# A nanobody against an orchid TF-B3 domain-containing protein

The surface this nanobody covers on its target, a TF-B3 domain-containing protein from Orchidaceae, is a largely hydrophobic patch of strands and neighboring loops. Every structure and binding effect described here comes from computation, not measurement.

Target sequence: MAKASTKRRNRVSTFFKVMLPGFFNELALPPKFTRNLKGKAYTMATIRDPLGRIWNVEIGGRGETLYFGGEGWMNFVKSLDIGLGFFLLFIHKGKSNFHVKVFDLTACEKEYADEEWYGS

Starting nanobody: QVQLVESGGGLVQAGGSLRLSCAASGFIEHPVLEWWYRQAPGKEREWVAAIIPRLGMTWYADSVKGRFTISRDNAKNTVYLQMNSLKPEDTAVYYCNVLSRGSGGRRREYWGQGTQVTVSA

The two are predicted to dock like this:
């Protein structure tokens, strides 16, 4: 879509992750994305969920791998009823801010509350 | 009720190999994730390897990367765990697990009875 030679290409801004065993405690970020992020500058991220709520999660490092984690991550997973085998699509919005879409085991976006949602 | 049956466990010397198999006793609708756990006495369960059947994508715990391989035979609907370069630390009961998508998006989980793997020094 972007023209290759006359305009700078956007770097990778979107990635997906499968919720494998252990997903509740932490989620590794793809190395290709994190190289573009220069992640050593960030210790926290924001994730906007499908209801428009903002979750503050830790960004931790182990070797060259970055991951989402901490109590904020676990609360996000619990609140969105995210389960084993789900796919999450992360859309990077700049700095350490992300939007997320949640796909359940039907391979479709998971539906959340039919009424107004006020959060906890 | 459909059950998973693991086989191929046993006693093996360190450095040896084993191949575990996991077959279902009946039909499992739409398997979406298949994986192995292991549990040694007095320890918590540790996931080992996972595969997405339809995509063939695989993942491994750091403790087994490069030594273990998960695979499946679609014709036999059977999941395998090839374990090479075995260590005494790999001694555990190994459980096969399947997550399926039922009608209406309901998840169904299946477990086996486990198969013992014992690695002697």
């Amino acid at each position: 879509m972007a023209k290759a030679s006359t305009k700078r290409r956007n770097r990778v801004s979107t990635f997906f992750k499968v919720m494998l065993p252990g997903f509740f405690n932490e989620l590794a970020l793809p190395p290709k994305f994190t190289r573009n992020l220069k992640g050593k500058a960030y210790t926290m991220a924001t994730i906007r969920d499908p209801l428009g709520r903002i979750w503050n999660v830790e960004i931790g490092g182990r070797g060259e791998t970055l991951y989402f984690g901490g109590e904020g991550w676990m609360n996000f997973v619990k609140s969105l009823d995210i389960g084993l085998g789900f796919f999450l699509l992360f859309i990077h919005k700049g700095k350490s801010n992300f939007h997320v879409k949640v796909f359940d085991l039907t391979a479709c976006e998971k539906e959340y509350a039919d009424e107004e949602w006020y959060g906890s | 009720q459909v059950q998973l049956v693991e086989s191929g466990g046993g006693l093996v010397q360190a450095g040896g190999s084993l191949r575990l198999s996991c077959a279902a006793s009946g039909f499992i609708e739409h398997p979406v994730l298949e994986w192995w756990y292991r549990q040694a006495p007095g320890k918590e369960r540790e996931w080992v390897a996972a595969i997405i059947p339809r995509l063939g994508m695989t993942w491994y715990a750091d403790s087994v990367k490069g030594r273990f391989t998960i695979s499946r035979d679609n014709a036999k609907n059977t999941v395998y765990l090839q374990m090479n370069s075995l260590k005494p630390e790999d001694t555990a009961v190994y459980y096969c697990n399947v997550l399926s998508r039922g009608s209406g998006g309901r998840r169904r989980e299946y477990w086996g009875q486990g198969t013992q793997v014992t690695v002697s020094a």

Numbering is sequential along each chain, with no antibody scheme. The nanobody's CDR2 faces the target's strand residues Phe16, Val18 and Phe87. CDR1 and the framework cover the target's loop residues Leu20, Pro21 and Leu84, while CDR3 reaches its Leu105 and Thr106. Each mutant is built on the current lead, the best design so far.

## CDR1 and CDR3 against the target's loops

The first mutant combines Leu33Tyr and Arg101Lys. The binder's Leu33 rests on the target's Leu20 and Leu84, while Arg101 lies against the target's Leu105 and Thr106 and hydrogen-bonds to their backbone. Relative to the starting design, the pair is predicted to disfavor complex formation. No reliable pose emerges. Tyrosine may fit poorly between the leucines, but the substitutions cannot be separated.

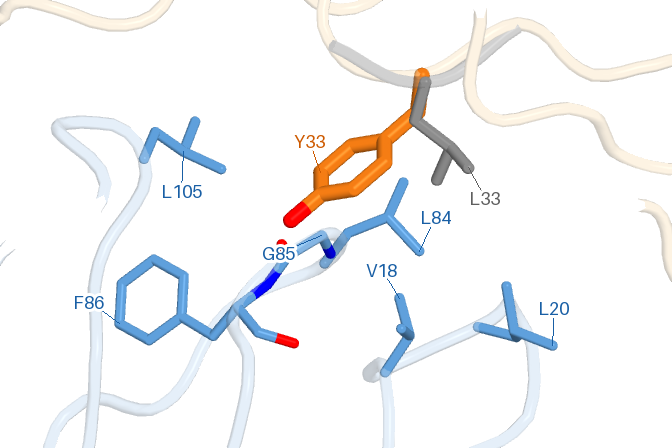
Leu33Tyr, laid onto the earlier pose near the target's Leu20 and Leu84, with the old side chain gray, the new one orange and target residues blue. Dashes in these pictures mark polar contacts in a single prediction; some don't hold up in repeat predictions, and the text doesn't count them.

Ser100Thr and Arg101Gly change a serine that grazes the target's Leu105 and the hydrogen-bonding arginine. This mutant is expected to bind about as tightly as the current lead. Thr100 and Gly101 only brush that leucine, so the arginine's hydrogen bonds appear dispensable.

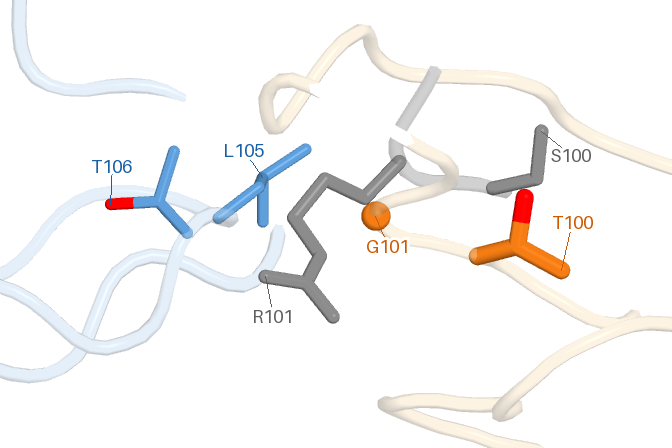
Arg101Gly and Ser100Thr beside the target's Leu105 and Thr106.

Ser100Gln and Gly105Asp alter binder residues that lightly touch the target's Leu105 and Thr106, respectively. Together they leave predicted affinity about unchanged. Neither new side chain keeps a steady contact, suggesting that both polar groups can stay in solvent.

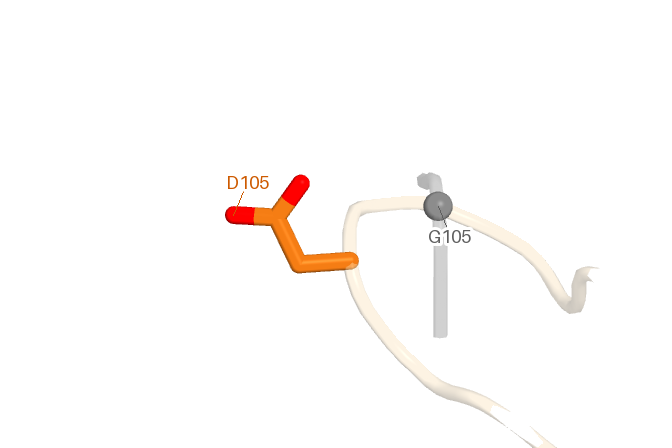
Gly105Asp, with the old binder laid onto the new pose and no target residue close enough to draw.

Leu99Tyr replaces a CDR3 leucine that bridges the target's Leu84 and Leu105. In the model, it disfavors complex formation. The placement becomes uncertain, perhaps because a rigid ring with a hydroxyl cannot nestle between two leucines.

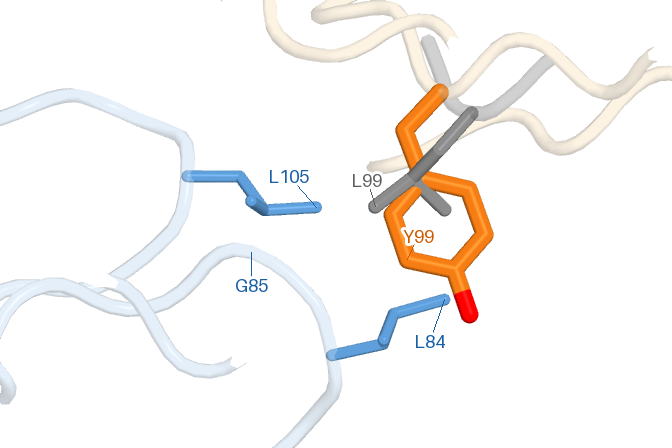
Leu99Tyr near the target's Leu84, Gly85 and Leu105.

## The strand face and neighboring loops

Ile52Leu changes a CDR2 contact with the target's Val18 and Phe87, and Arg101Leu accompanies it at the target's Leu105 and Thr106. This mutant is predicted to bind more tightly, and it becomes the current lead with both substitutions. Leu52 retains only the Val18 contact, while Leu101 packs on both loop residues without hydrogen bonds. A nonpolar side chain may suit that loop better, though neither substitution is isolated.

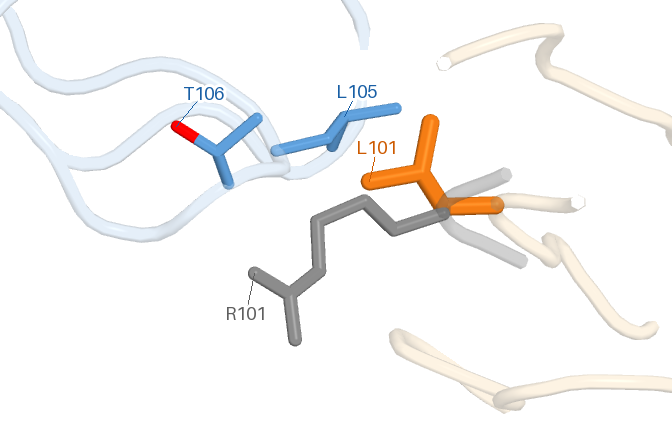
Arg101Leu against the target's Leu105 and Thr106.

Leu33Arg and Arg107Pro alter the binder's contact with the target's Leu20 and Leu84, and an arginine that skims the target's Leu84 and Leu105. Predicted affinity falls sharply, and no dependable pose remains. Burying a charge among leucines is probably costly, and proline could also distort CDR3.

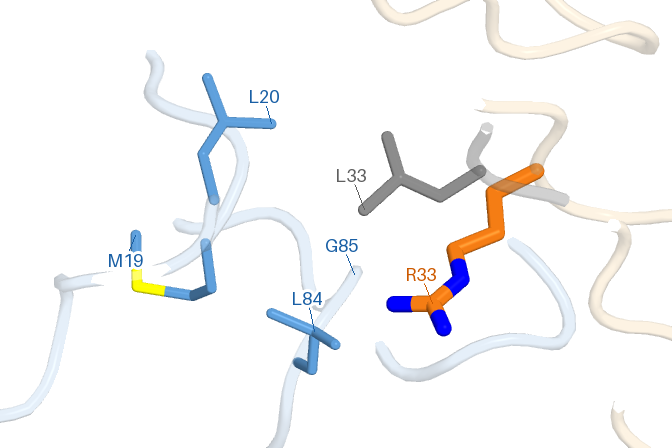
Leu33Arg near the target's Met19, Leu20, Leu84 and Gly85.

Trp59Ser and Leu99Val shrink two binder residues, the first lying on the target's Val18 and Leu20, the second on its Leu84 and Leu105. The pair seems to strongly disfavor complex formation in the model, which cannot settle on a pose. Lost hydrophobic surface is a plausible cause, with each site's share unknown.

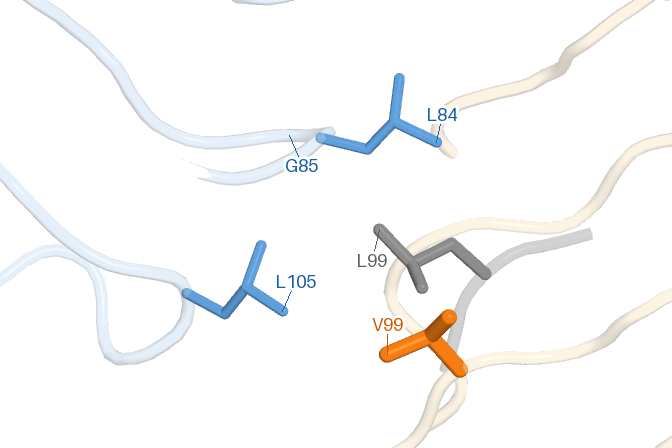
Leu99Val near the target's Leu84, Gly85 and Leu105.

Ala50Asp changes a CDR2 residue in slight contact with the target's Leu20. This mutant is predicted to bind far less tightly than the current lead. It has no convincing pose. A carboxylate here would probably lose its water without gaining a partner, so even a faint contact can mark a sensitive position.

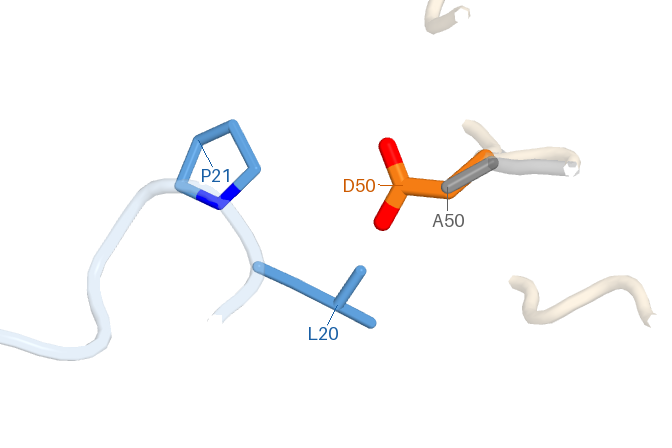
Ala50Asp near the target's Leu20 and Pro21.

## The target's Leu105 loop and nearby contacts

Leu101Tyr replaces the binder leucine lying on the target's Leu105 and Thr106. It raises predicted affinity and is carried into the current lead. Tyr101 touches the same residues, so the contacts alone do not explain the gain. Its ring may cover them more broadly.

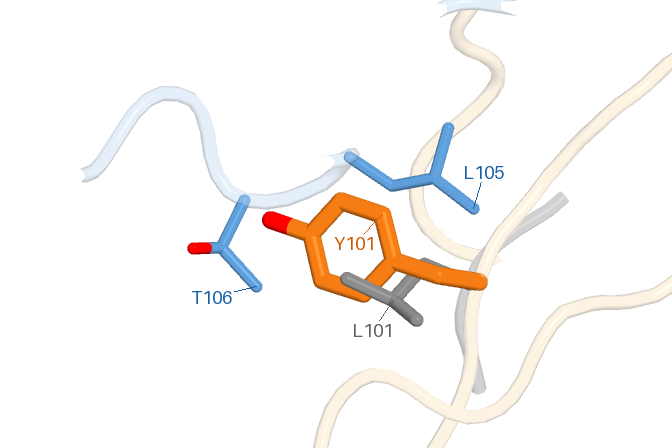
Leu101Tyr against the target's Leu105 and Thr106.

Met57Asn and Tyr101Thr change the CDR2 methionine resting on the target's Phe16 and that same tyrosine. Together they are computed to strongly disfavor complex formation. Asn57 makes no lasting contact, and Thr101 keeps the target's Leu105 but loses Thr106. The shorter side chains probably leave both ends of the patch less covered.

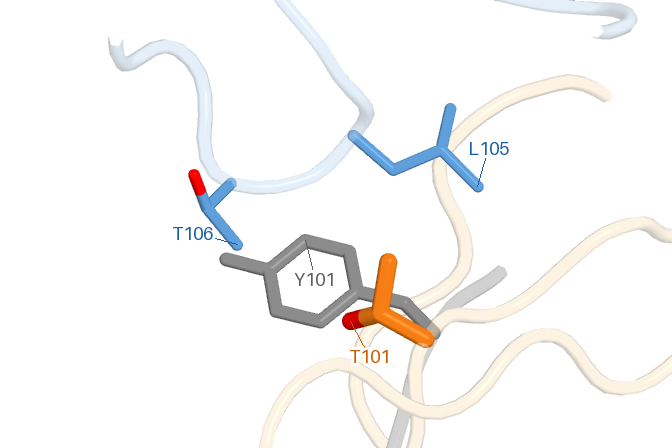
Tyr101Thr beside the target's Leu105 and Thr106.

Ala50Arg and Tyr101Trp enlarge the binder residues beside the target's Leu20 and its Leu105 loop, respectively. This mutant is expected to bind much less tightly, and its pose is unresolved. Given the aspartate result, charge at position 50 is the likelier culprit, leaving tryptophan's own effect unknown.

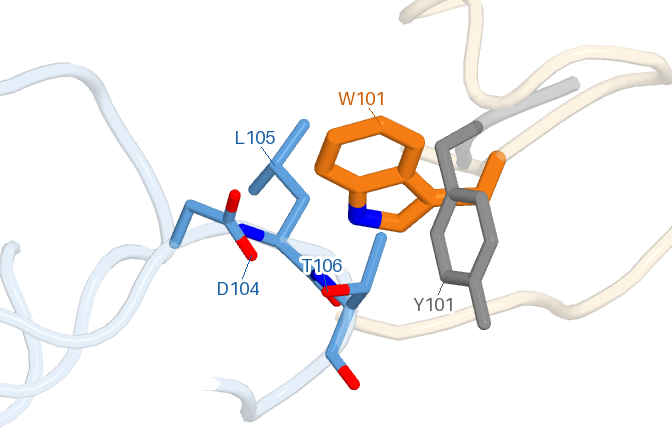
Tyr101Trp, laid onto the earlier pose near the target's Asp104, Leu105 and Thr106.

Val32Ala trims a CDR1 residue now packed on the target's Leu105, while Arg106Lys changes a binder residue with no steady contact. Computed affinity stays about the same, and the current lead stands. Ala32 only grazes the leucine, Lys106 remains free, and the binder's Leu52 regains the target's Phe87. These small shifts may offset each other.

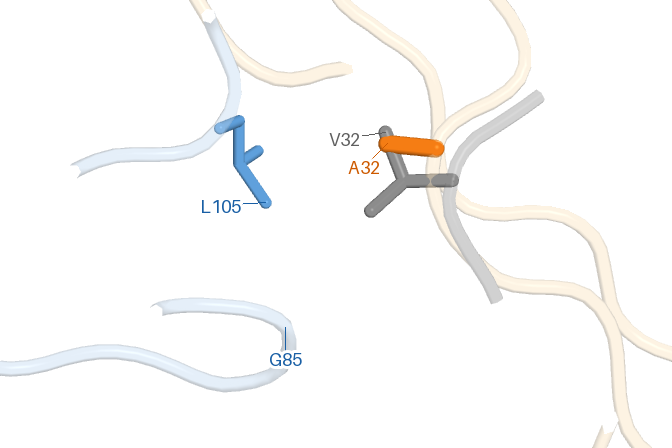
Val32Ala near the target's Gly85 and Leu105.

Tyr101Gly and Gly105Pro remove the binder's ring from the target's Leu105 and Thr106 and stiffen a glycine that brushes Thr106. In the model, the pair seems to disfavor complex formation. Gly101 scarcely reaches the leucine, and Pro105 has no stable contact. Glycine is tolerated in place of arginine, but here it presumably forfeits the tyrosine's advantage, and proline may add a cost.

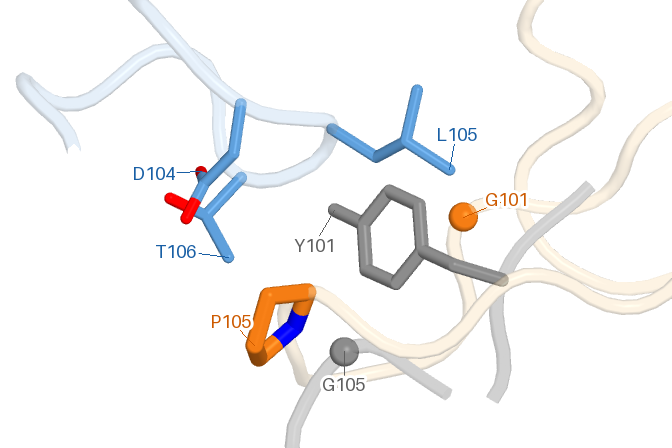
Tyr101Gly and Gly105Pro near the target's Asp104, Leu105 and Thr106.

## CDR2 and CDR1 across the patch

Leu52Glu and Arg107Met replace binder residues that now pack on the target's Val18 and Leu105, respectively. This mutant is expected to bind far less tightly than the current lead. No trustworthy pose is found. Glutamate on a nonpolar strand is a likely cause, though losing the arginine could contribute.

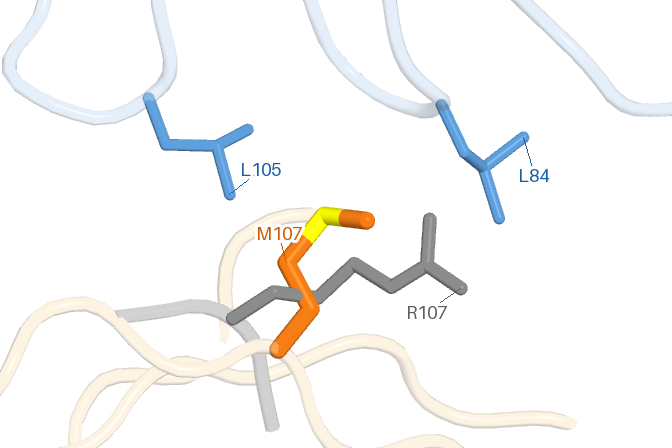
Arg107Met near the target's Leu84 and Leu105.

Met57Glu replaces the binder methionine that rests on the target's Phe16. It lowers predicted affinity. Glu57 finds no steady partner, and the binder's Leu52 slips off the target's Val18. As with asparagine, a polar end group seems a poor substitute for methionine against an aromatic ring.

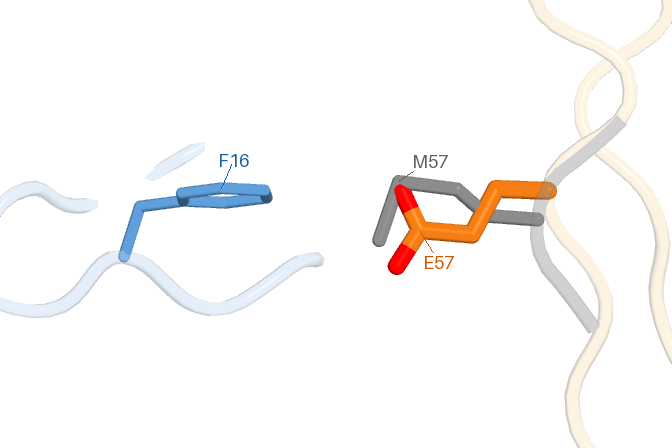
Met57Glu beside the target's Phe16.

Val32Ala and Leu33Met alter neighboring CDR1 residues, one on the target's Leu105 and the other on its Leu20 and Leu84. The pair is predicted to favor complex formation, and both enter the current lead. Ala32 packs on the target's Leu105, while Met33 only skims its Val18 and Gly85. The binder's Trp35 gains the target's Leu20 and Trp59 gains Phe87, although Leu52 loses Val18. Flexible, uncharged methionine may let the tryptophans settle in ways tyrosine and arginine do not. Val32Ala is neutral in its earlier pairing, which points toward Leu33Met without isolating it.

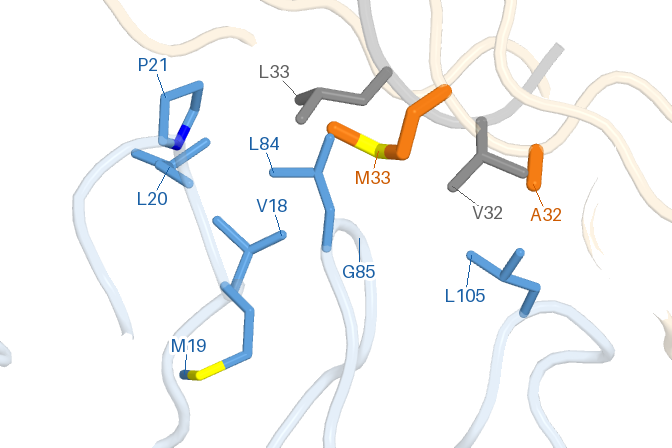
Leu33Met and Val32Ala near the target's Val18, Leu20, Leu84, Gly85 and Leu105.

## The interface as a whole

This last mutant is the best overall, differing from the start by Val32Ala, Leu33Met, Ile52Leu and Arg101Tyr. It is predicted to bind far better than the starting design, with moderate confidence in the modelled interface.

Final nanobody: QVQLVESGGGLVQAGGSLRLSCAASGFIEHPAMEWWYRQAPGKEREWVAAILPRLGMTWYADSVKGRFTISRDNAKNTVYLQMNSLKPEDTAVYYCNVLSYGSGGRRREYWGQGTQVTVSA

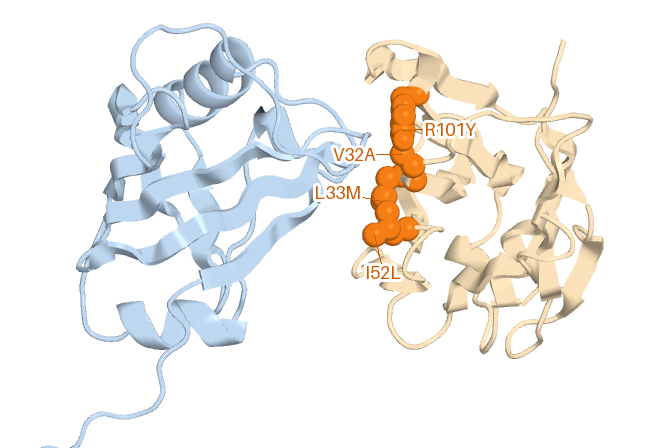
The final complex, with the target pale blue, the binder pale orange and side chains that differ from the start as orange spheres.

The predictions favor broad hydrophobic coverage. In the final model, the binder's Trp35, Tyr37 and Trp47 surround the target's Pro21, with both tryptophans also reaching Leu20, though none of the three is varied here. On the strands, the binder's Met57 covers Phe16, Leu52 meets Phe87, and Trp59 spans Val18, Phe87 and the adjoining Leu20. These positions appear to need sizeable nonpolar side chains.

At the target's Leu84, Leu105 and Thr106, the predictions favor leucine at binder position 99 and tyrosine at 101, supported by Ala32 and Arg107, with flexible methionine nearby at 33. Binder positions 100, 105 and 106 tolerate the polar substitutions tried. The clearest things to avoid are charge at 50 or 57 and tyrosine at 99. Paired substitutions also argue against charge at 33 or 52, tyrosine at 33, shrinking 59, 99 or Tyr101, and proline at 105 or 107.